Interviewer: A glutamate on a helix of this arsenate reductase draws several side chains of the starting nanobody around it.
The target sequence: MSTVKIYGIKACDTMKKALTWLESHDIDFEFHDYKKTPIDEQSLEDWLSQVPWDELINKRGTTWRKLSDEDKSDIDNAKAIRLIQSNNSMIKRPVLKIDNQIHLGFKADSYAHLFETND
The starting binder, numbered sequentially: QVQLVESGGGLVQAGGSLRLSCAASGFTDDLDPSHWYRQAPGKEREWVAAIWFYDGRTHYADSVKGRFTISRDNAKNTVYLQMNSLKPEDTAVYYCNVREYYTGGPPKKYWGQGTQVTVSA

This is the structural model for those sequences.
Amino acid sequence: MSTVKIYGIKACDTMKKALTWLESHDIDFEFHDYKKTPIDEQSLEDWLSQVPWDELINKRGTTWRKLSDEDKSDIDNAKAIRLIQSNNSMIKRPVLKIDNQIHLGFKADSYAHLFETND
Amino acid sequence: QVQLVESGGGLVQAGGSLRLSCAASGFTDDLDPSHWYRQAPGKEREWVAAIWFYDGRTHYADSVKGRFTISRDNAKNTVYLQMNSLKPEDTAVYYCNVREYYTGGPPKKYWGQGTQVTVSA
């Protein structure tokens, strides 16, 4: 059986679309709210082994824009983890984890493909 | 404790309209979104519509889009499903449902007891 977890911030529009999609298709899942519980370092290390840091960080948000020039310079995975742990709202949402593989953002077509192949 | 009571079902001819209500008690700000589901005899329960109350975002199953409208009345703490252009295929028990999201676990689900809708040809 696949383990499904979805991470994000409940108030986000894209997150609400993803949650509604999962609920409407009777997908069992666990929910993680970045605002209630910070994501742990081990999870961030695992995610950054699958995607580049600049795909995981939401550079279009105000949290990123408020960073100093020094904070934005010379980012590697270790620095990205420190930045994210200081400001979990910088993580793109949702992050959908099926077993060990993560998927960023929400598109209905992409979710339909992911869960149809799990039947 | 959260309690949901559906009403407004009944017998109607095809092409007719009904408005279902889901009255909630014990409702808190954490209980969002609200959903309607339906279950026809011998079939699996299917999702119909959802409303995210605080931003007004609504979602519909393709089979009801354009015919059904979900809404909520703050003053009465009630969710509605306006069903127009009803078809015999809409015959089912209709259930309202609300979600409560907790970090680290599956969403908690609260169900009503259902209201019967029967659409005659």
How do they meet?

Designer: That glutamate is the target's Glu23, met by the binder's His35, Arg99 and Tyr101. CDR2 covers the same helix around Lys16 and Thr20, while CDR3 follows a target strand at Phe31. All structures and binding effects here are computed, not measured. Each trial mutates the template, the best binder so far.

Interviewer: What does Y101K/Y102P/G104P do in CDR3?

Designer: The variant is predicted to bind far more weakly, with no reliable pose. Tyr101 had rested against the target's Lys10, Leu19, Phe29 and Phe31 and hydrogen-bonded to Glu23. Tyr102 only grazed Phe31, while Gly104 paired with its backbone. Losing the ring could hurt, as could prolines that constrain the loop.

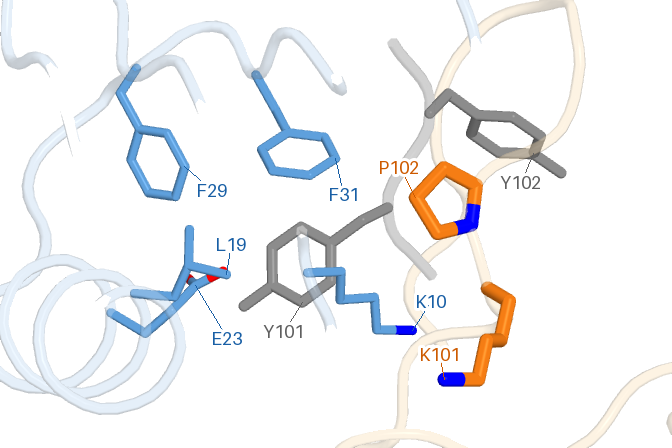
Y101K/Y102P laid onto the template's pose near Glu23, Phe29 and Phe31, with old side chains gray, new ones orange and target residues blue. These views use one predicted model apiece and draw its polar contacts as dashes; a bond that most other predictions lack is treated as absent in the text.

Interviewer: And W52E/R57K in CDR2, with G105Y in CDR3?

Designer: The modelled interaction gets much weaker, and no placement is trustworthy. Trp52 had covered the target's Lys10, Lys16 and Leu19 and hydrogen-bonded to Thr20; Arg57 had a salt bridge to Asp13, and Gly105 a backbone bond to Phe31. Glutamate probably cannot replace tryptophan's broad surface.

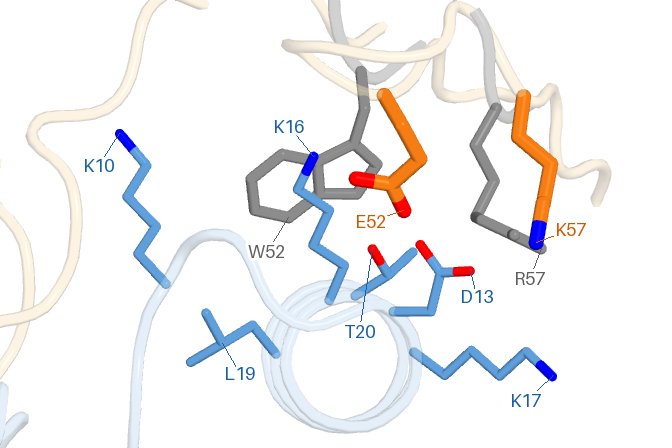
W52E/R57K laid onto the template's pose near Asp13, Lys16 and Thr20.

Interviewer: What about D55S/R57E/P106R, across the same loops?

Designer: This is expected to be a stronger binder, and becomes the template. Ser55 gives up a salt bridge to the target's Lys16 but removes a negative charge near Asp13. Arg106 lies against Glu30, which proline hardly reached, and the binder's His59 gains contact with Lys17. Those changes may outweigh Glu57, which trades a salt bridge with Asp13 for like charges.

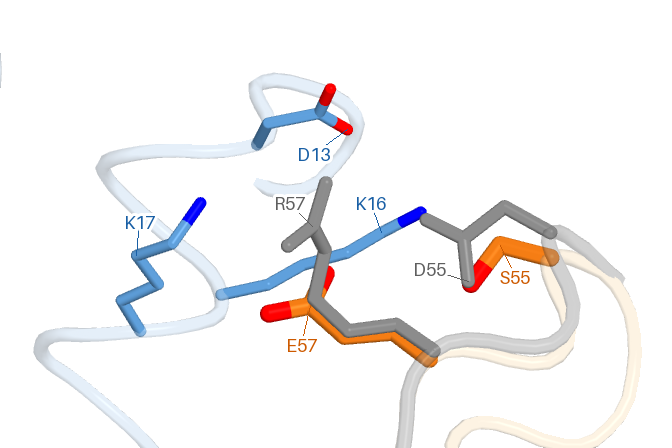
R57E and D55S beside Asp13, Lys16 and Lys17.

Interviewer: How does D32L/W52M/R99K fare, with a mutation in each CDR?

Designer: Predicted binding is far weaker, without a dependable pose. The binder's Asp32 only brushed the target's Lys10, but Trp52 covered the helix and Arg99 formed a salt bridge with Glu23. Methionine lacks the ring, and lysine offers fewer hydrogen bonds than arginine; either could matter.

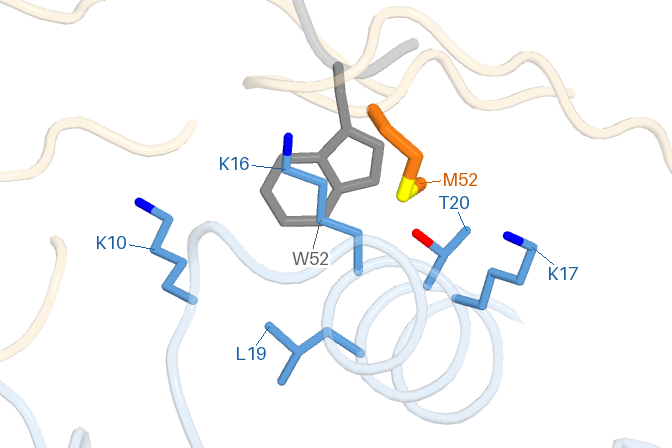
W52M laid onto the template's pose near Lys10, Lys16, Leu19 and Thr20.

Interviewer: Next is Y54D/G104L, in CDR2 and CDR3.

Designer: The modelled interaction gets stronger, and both mutations are kept. Tyr54 had no lasting contact, whereas Asp54 forms a salt bridge with the target's Lys16. Leu104 exchanges glycine's backbone bond to Phe31 for packing against the target's His32. The binder's His35 also gains a hydrogen bond to Glu23. Either mutation could be responsible.

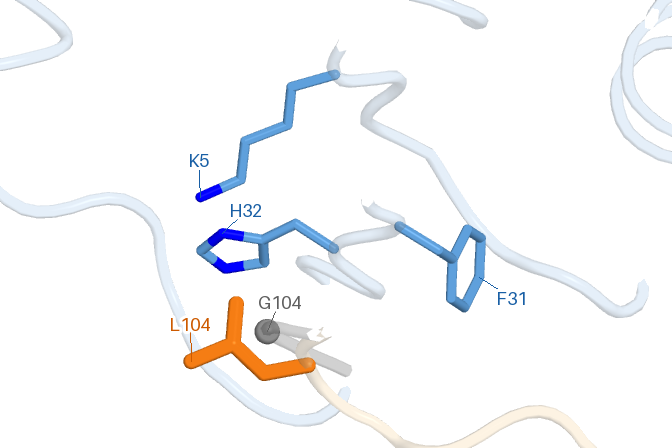
G104L beside Lys5, Phe31 and His32.

Interviewer: What happens with W52Y/E57Y/Y101L in those loops?

Designer: It is predicted to bind much more weakly. Tyr57 reaches the target's Lys16, Lys17 and Thr20, but Tyr52 keeps only Lys16 of tryptophan's partners. Leu101 holds Lys10 and Phe31 while losing Leu19, Phe29 and, having no hydroxyl, the bond to Glu23. Shrinking both aromatics apparently costs more than Tyr57 adds.

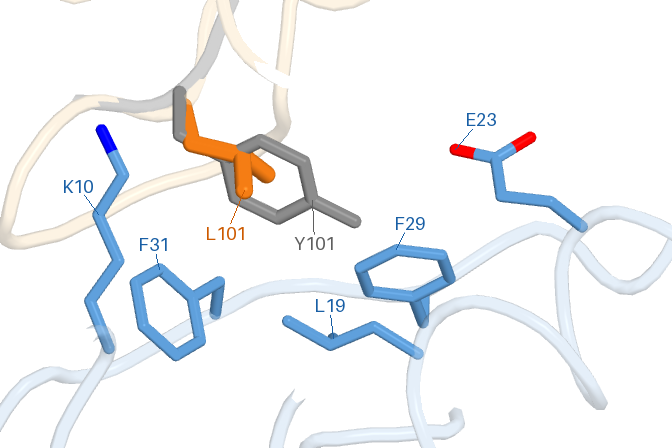
Y101L among Lys10, Leu19, Glu23, Phe29 and Phe31.

Interviewer: And D32Q in CDR1 with P107D in CDR3?

Designer: Expect a far weaker binder. Gln32 gains a backbone hydrogen bond to the target's Lys10, but Asp107 merely skims Phe29 and Phe31, where proline sat snugly. A carboxylate probably suits those rings, and neighbouring Glu30, poorly. The binder's Arg99 also shifts its packing from Glu23 to Phe29.

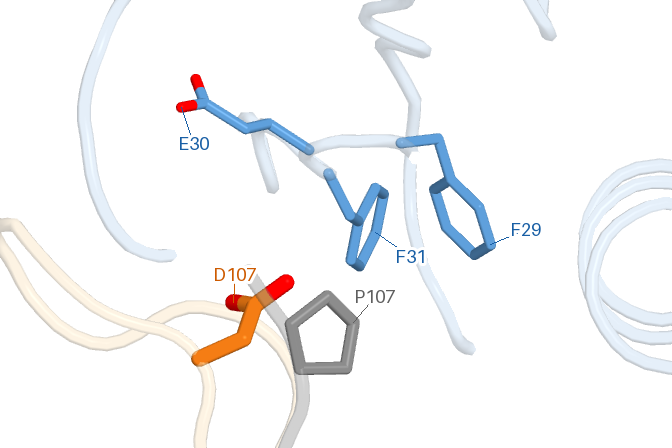
P107D beside Phe29, Glu30 and Phe31.

Interviewer: What of Y101H/T103R/L104M, all in CDR3?

Designer: The modelled interaction weakens sharply. Met104 keeps the target's His32 and adds Thr37, but His101 makes only glancing contacts, and Arg103 loses threonine's backbone bond to Asp33 and packing on Lys36. The binder's Tyr102 takes up Lys10, Leu19 and Glu23, which suggests a rearranged loop that compensates poorly.

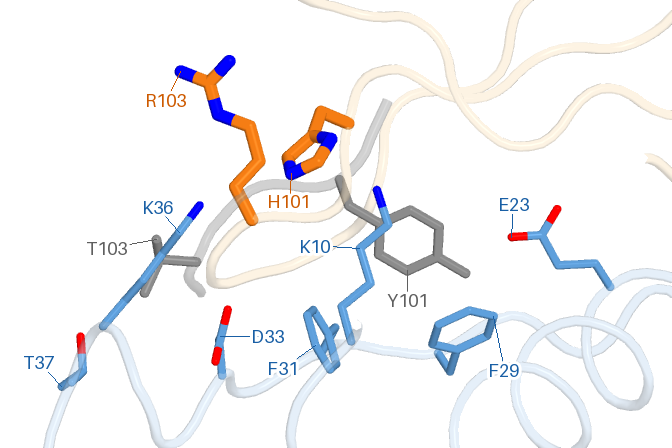
Y101H/T103R near Glu23, Phe31, Asp33 and Lys36.

Interviewer: Where does P33N/E57M lead, in CDR1 and CDR2?

Designer: It is predicted to bind more tightly and becomes the template. Asn33 hydrogen-bonds to the target's Glu23, which proline scarcely met. Met57 removes the like charge beside Asp13 and packs against Asp13 and Lys16, so both mutations plausibly help. The binder also gains salt bridges from Asp32 to Lys10 and from framework Arg45 to Asp26.

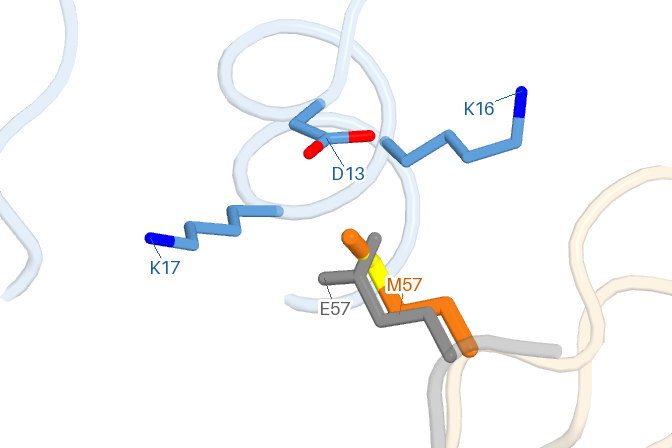
E57M beside Asp13, Lys16 and Lys17.

Interviewer: What about M57E/R106Y, in CDR2 and CDR3?

Designer: Binding is predicted to weaken. Tyr106 settles against the target's Phe29 and Glu30, which arginine was by now only brushing. Glu57 still meets Lys16 but restores the likely repulsion with Asp13, and the binder's Tyr101 packs less extensively.

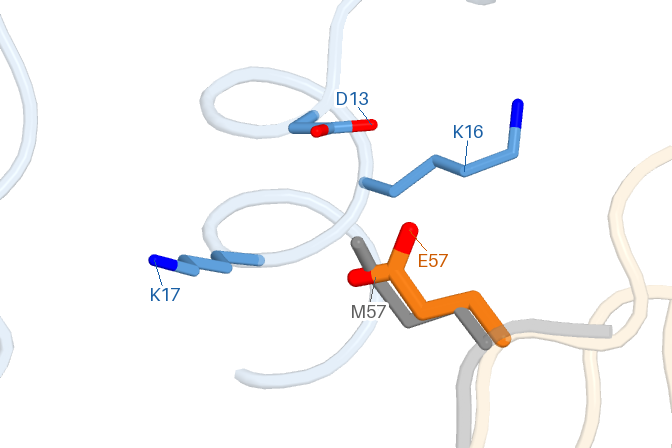
M57E beside Asp13, Lys16 and Lys17.

Interviewer: And S55D/H59Y, both in CDR2?

Designer: Predicted binding is essentially unchanged, so the template stays. Asp55 regains its salt bridge to the target's Lys16, along with the like charge near Asp13. Tyr59 packs against Lys17 and Thr20 as histidine did, but without the hydrogen bond to Thr20. Gains and losses may cancel.

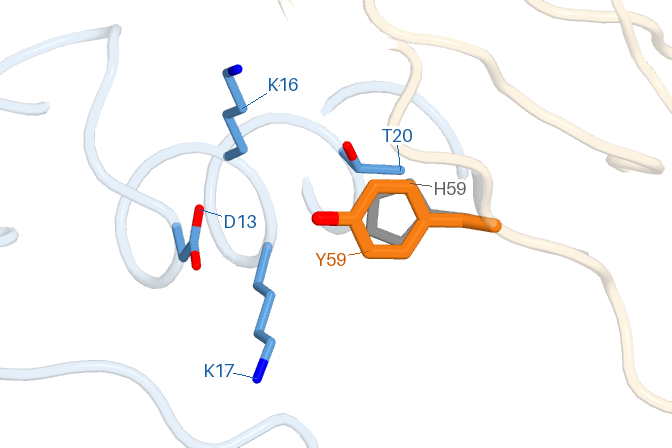
H59Y near Lys16, Lys17 and Thr20.

Interviewer: How about D54S in CDR2 with G105N/P107G in CDR3?

Designer: The modelled interaction gets far weaker. Ser54 cannot form the salt bridge to the target's Lys16, and Gly107 has no side chain to lay against Phe29, though Asn105 preserves the backbone bond to Phe31. The binder's Asn33 and His35 also lose their bonds to Glu23, suggesting that the disturbance spreads.

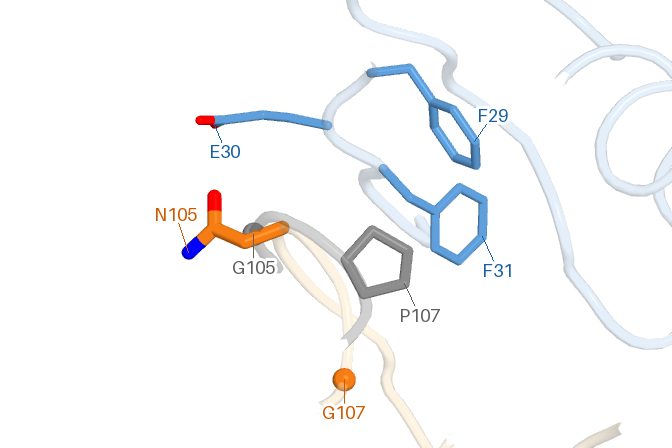
G105N/P107G beside Phe29, Glu30 and Phe31.

Interviewer: What does A50V in CDR2 do with L104W/G105S in CDR3?

Designer: That is expected to be a weaker binder. Val50 packs against the target's Thr20, which alanine hardly reached. Trp104 keeps His32 and adds Thr37 and a backbone bond to Phe31, while Ser105 retains glycine's bond. The added bulk may displace neighbours, since the binder's Asn33 loses Glu23 and Thr103 loses Lys36.

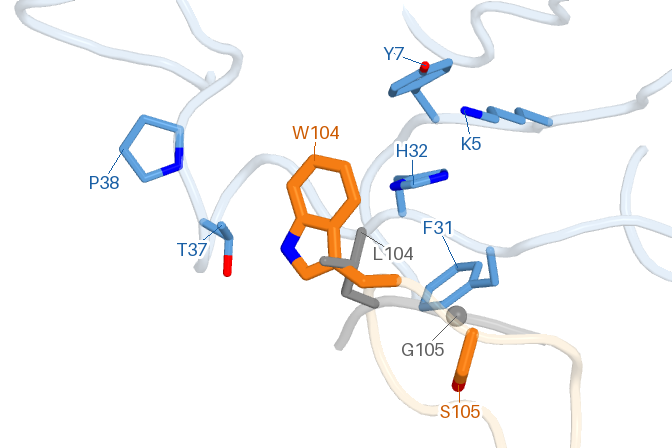
L104W/G105S near Phe31, His32 and Thr37.

Interviewer: And W52Y/M57V within CDR2?

Designer: The variant is predicted to bind more weakly. Tyr52 meets the target's Thr20 and hydrogen-bonds to Glu23, but abandons Lys10, Lys16 and Leu19. Val57 loses methionine's contacts, probably for lack of reach. The binder's Asp54 loses its salt bridge too, further uncovering Lys16.

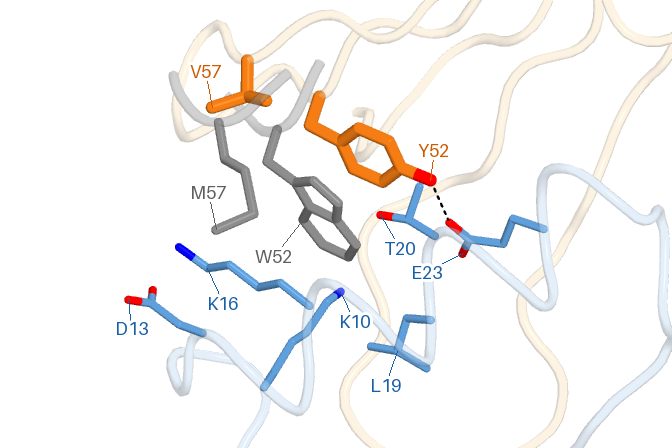
W52Y/M57V near Asp13, Lys16, Thr20 and Glu23.

Interviewer: What follows from A50Y in CDR2 and Y101H/R106N in CDR3?

Designer: A much weaker binder, by prediction. Tyr50 packs and hydrogen-bonds at the target's Thr20, but Trp52 loses its own bond there. His101 bonds to Lys10 and Lys36 instead of spanning Leu19, Glu23 and the phenylalanines, so the new polar contacts seem a poor exchange. Asn106, like arginine, only skirts Phe29 and Glu30.

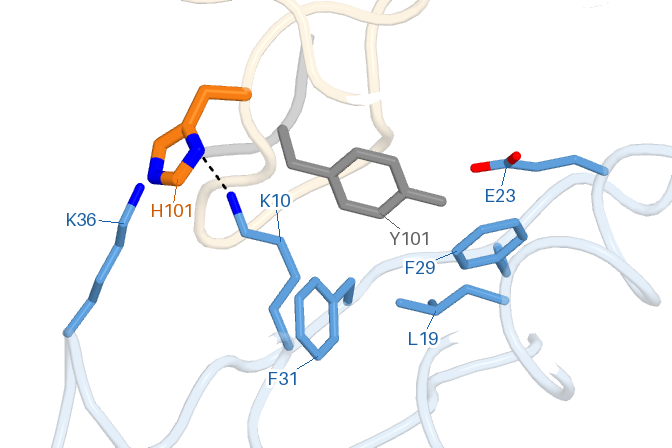
Y101H near Lys10, Glu23, Phe31 and Lys36.

Interviewer: And D54E/Y101H, in the same loops?

Designer: The modelled interaction gets weaker. Glu54 keeps aspartate's charge but loses the salt bridge to the target's Lys16, so length seems to matter. His101 just grazes Lys10, and the binder's Tyr102 moves onto Lys10 and Phe31, apparently an incomplete substitute.

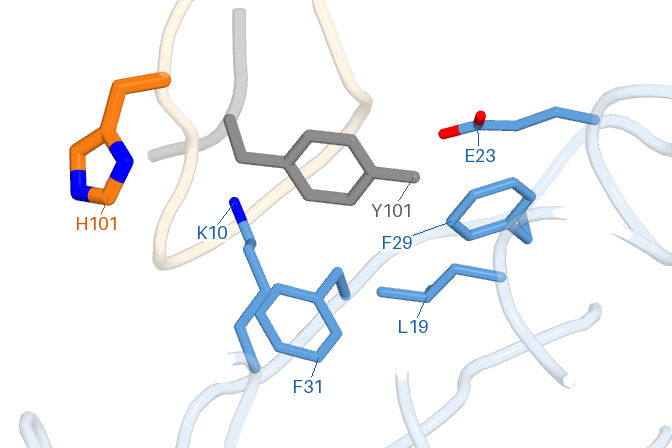
Y101H among Lys10, Leu19, Glu23, Phe29 and Phe31.

Interviewer: What about G105E/P107K in CDR3?

Designer: Weaker binding is predicted. Glu105 loses the backbone bond to the target's Phe31, although Leu104 picks one up, and Lys107 leaves Phe29. The binder's Asn33 and His35 also lose their bonds to Glu23. Replacing flexible glycine and rigid proline may reshape the loop.

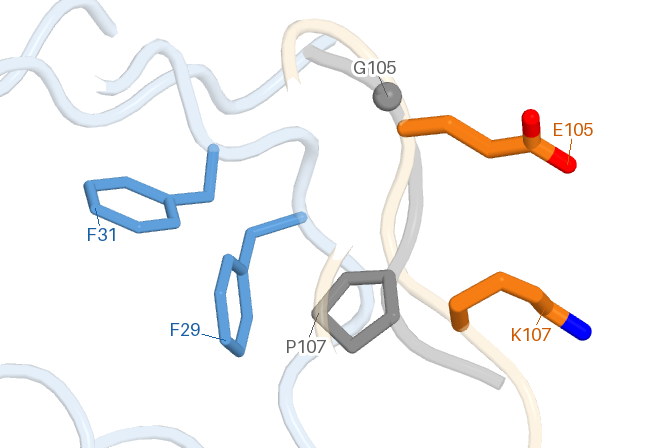
P107K/G105E beside Phe29 and Phe31.

Interviewer: Which design comes out best overall?

Designer: The one carrying P33N/Y54D/D55S/R57M/G104L/P106R. It is predicted to bind far more tightly than the start, and its interface is modelled with confidence.
Its sequence: QVQLVESGGGLVQAGGSLRLSCAASGFTDDLDNSHWYRQAPGKEREWVAAIWFDSGMTHYADSVKGRFTISRDNAKNTVYLQMNSLKPEDTAVYYCNVREYYTLGRPKKYWGQGTQVTVSA

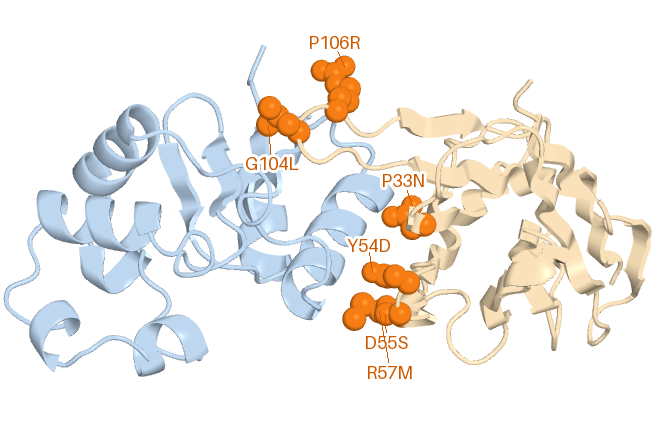
The final complex, with the target pale blue, the binder pale orange and side chains that differ from the start as orange spheres.

Interviewer: So what does this target want from a binder?

Designer: The predictions favor surrounding the target's Glu23 with hydrogen-bond donors and a positive charge, supplied by Asn33, His35, Arg99 and Tyr101. They favor two large aromatics: Tyr101, whose ring also reaches Leu19, Phe29 and Phe31, and Trp52, across Lys10, Lys16 and Leu19. Every variant replacing either is predicted to bind more weakly, though mutations always came in groups, so individual effects remain inferences.

In CDR2, they favor a short acid at position 54 for the target's Lys16, a long neutral side chain at 57 beside Asp13, and histidine at 59 for Thr20. In CDR3, they favor Thr103 and Gly105 pairing with the target's backbone, Leu104 against His32 and Pro107 against Phe29. They argue against an acid at 57, a charged residue at 107, extra bulk at 50, and new contacts gained at the expense of those around Glu23.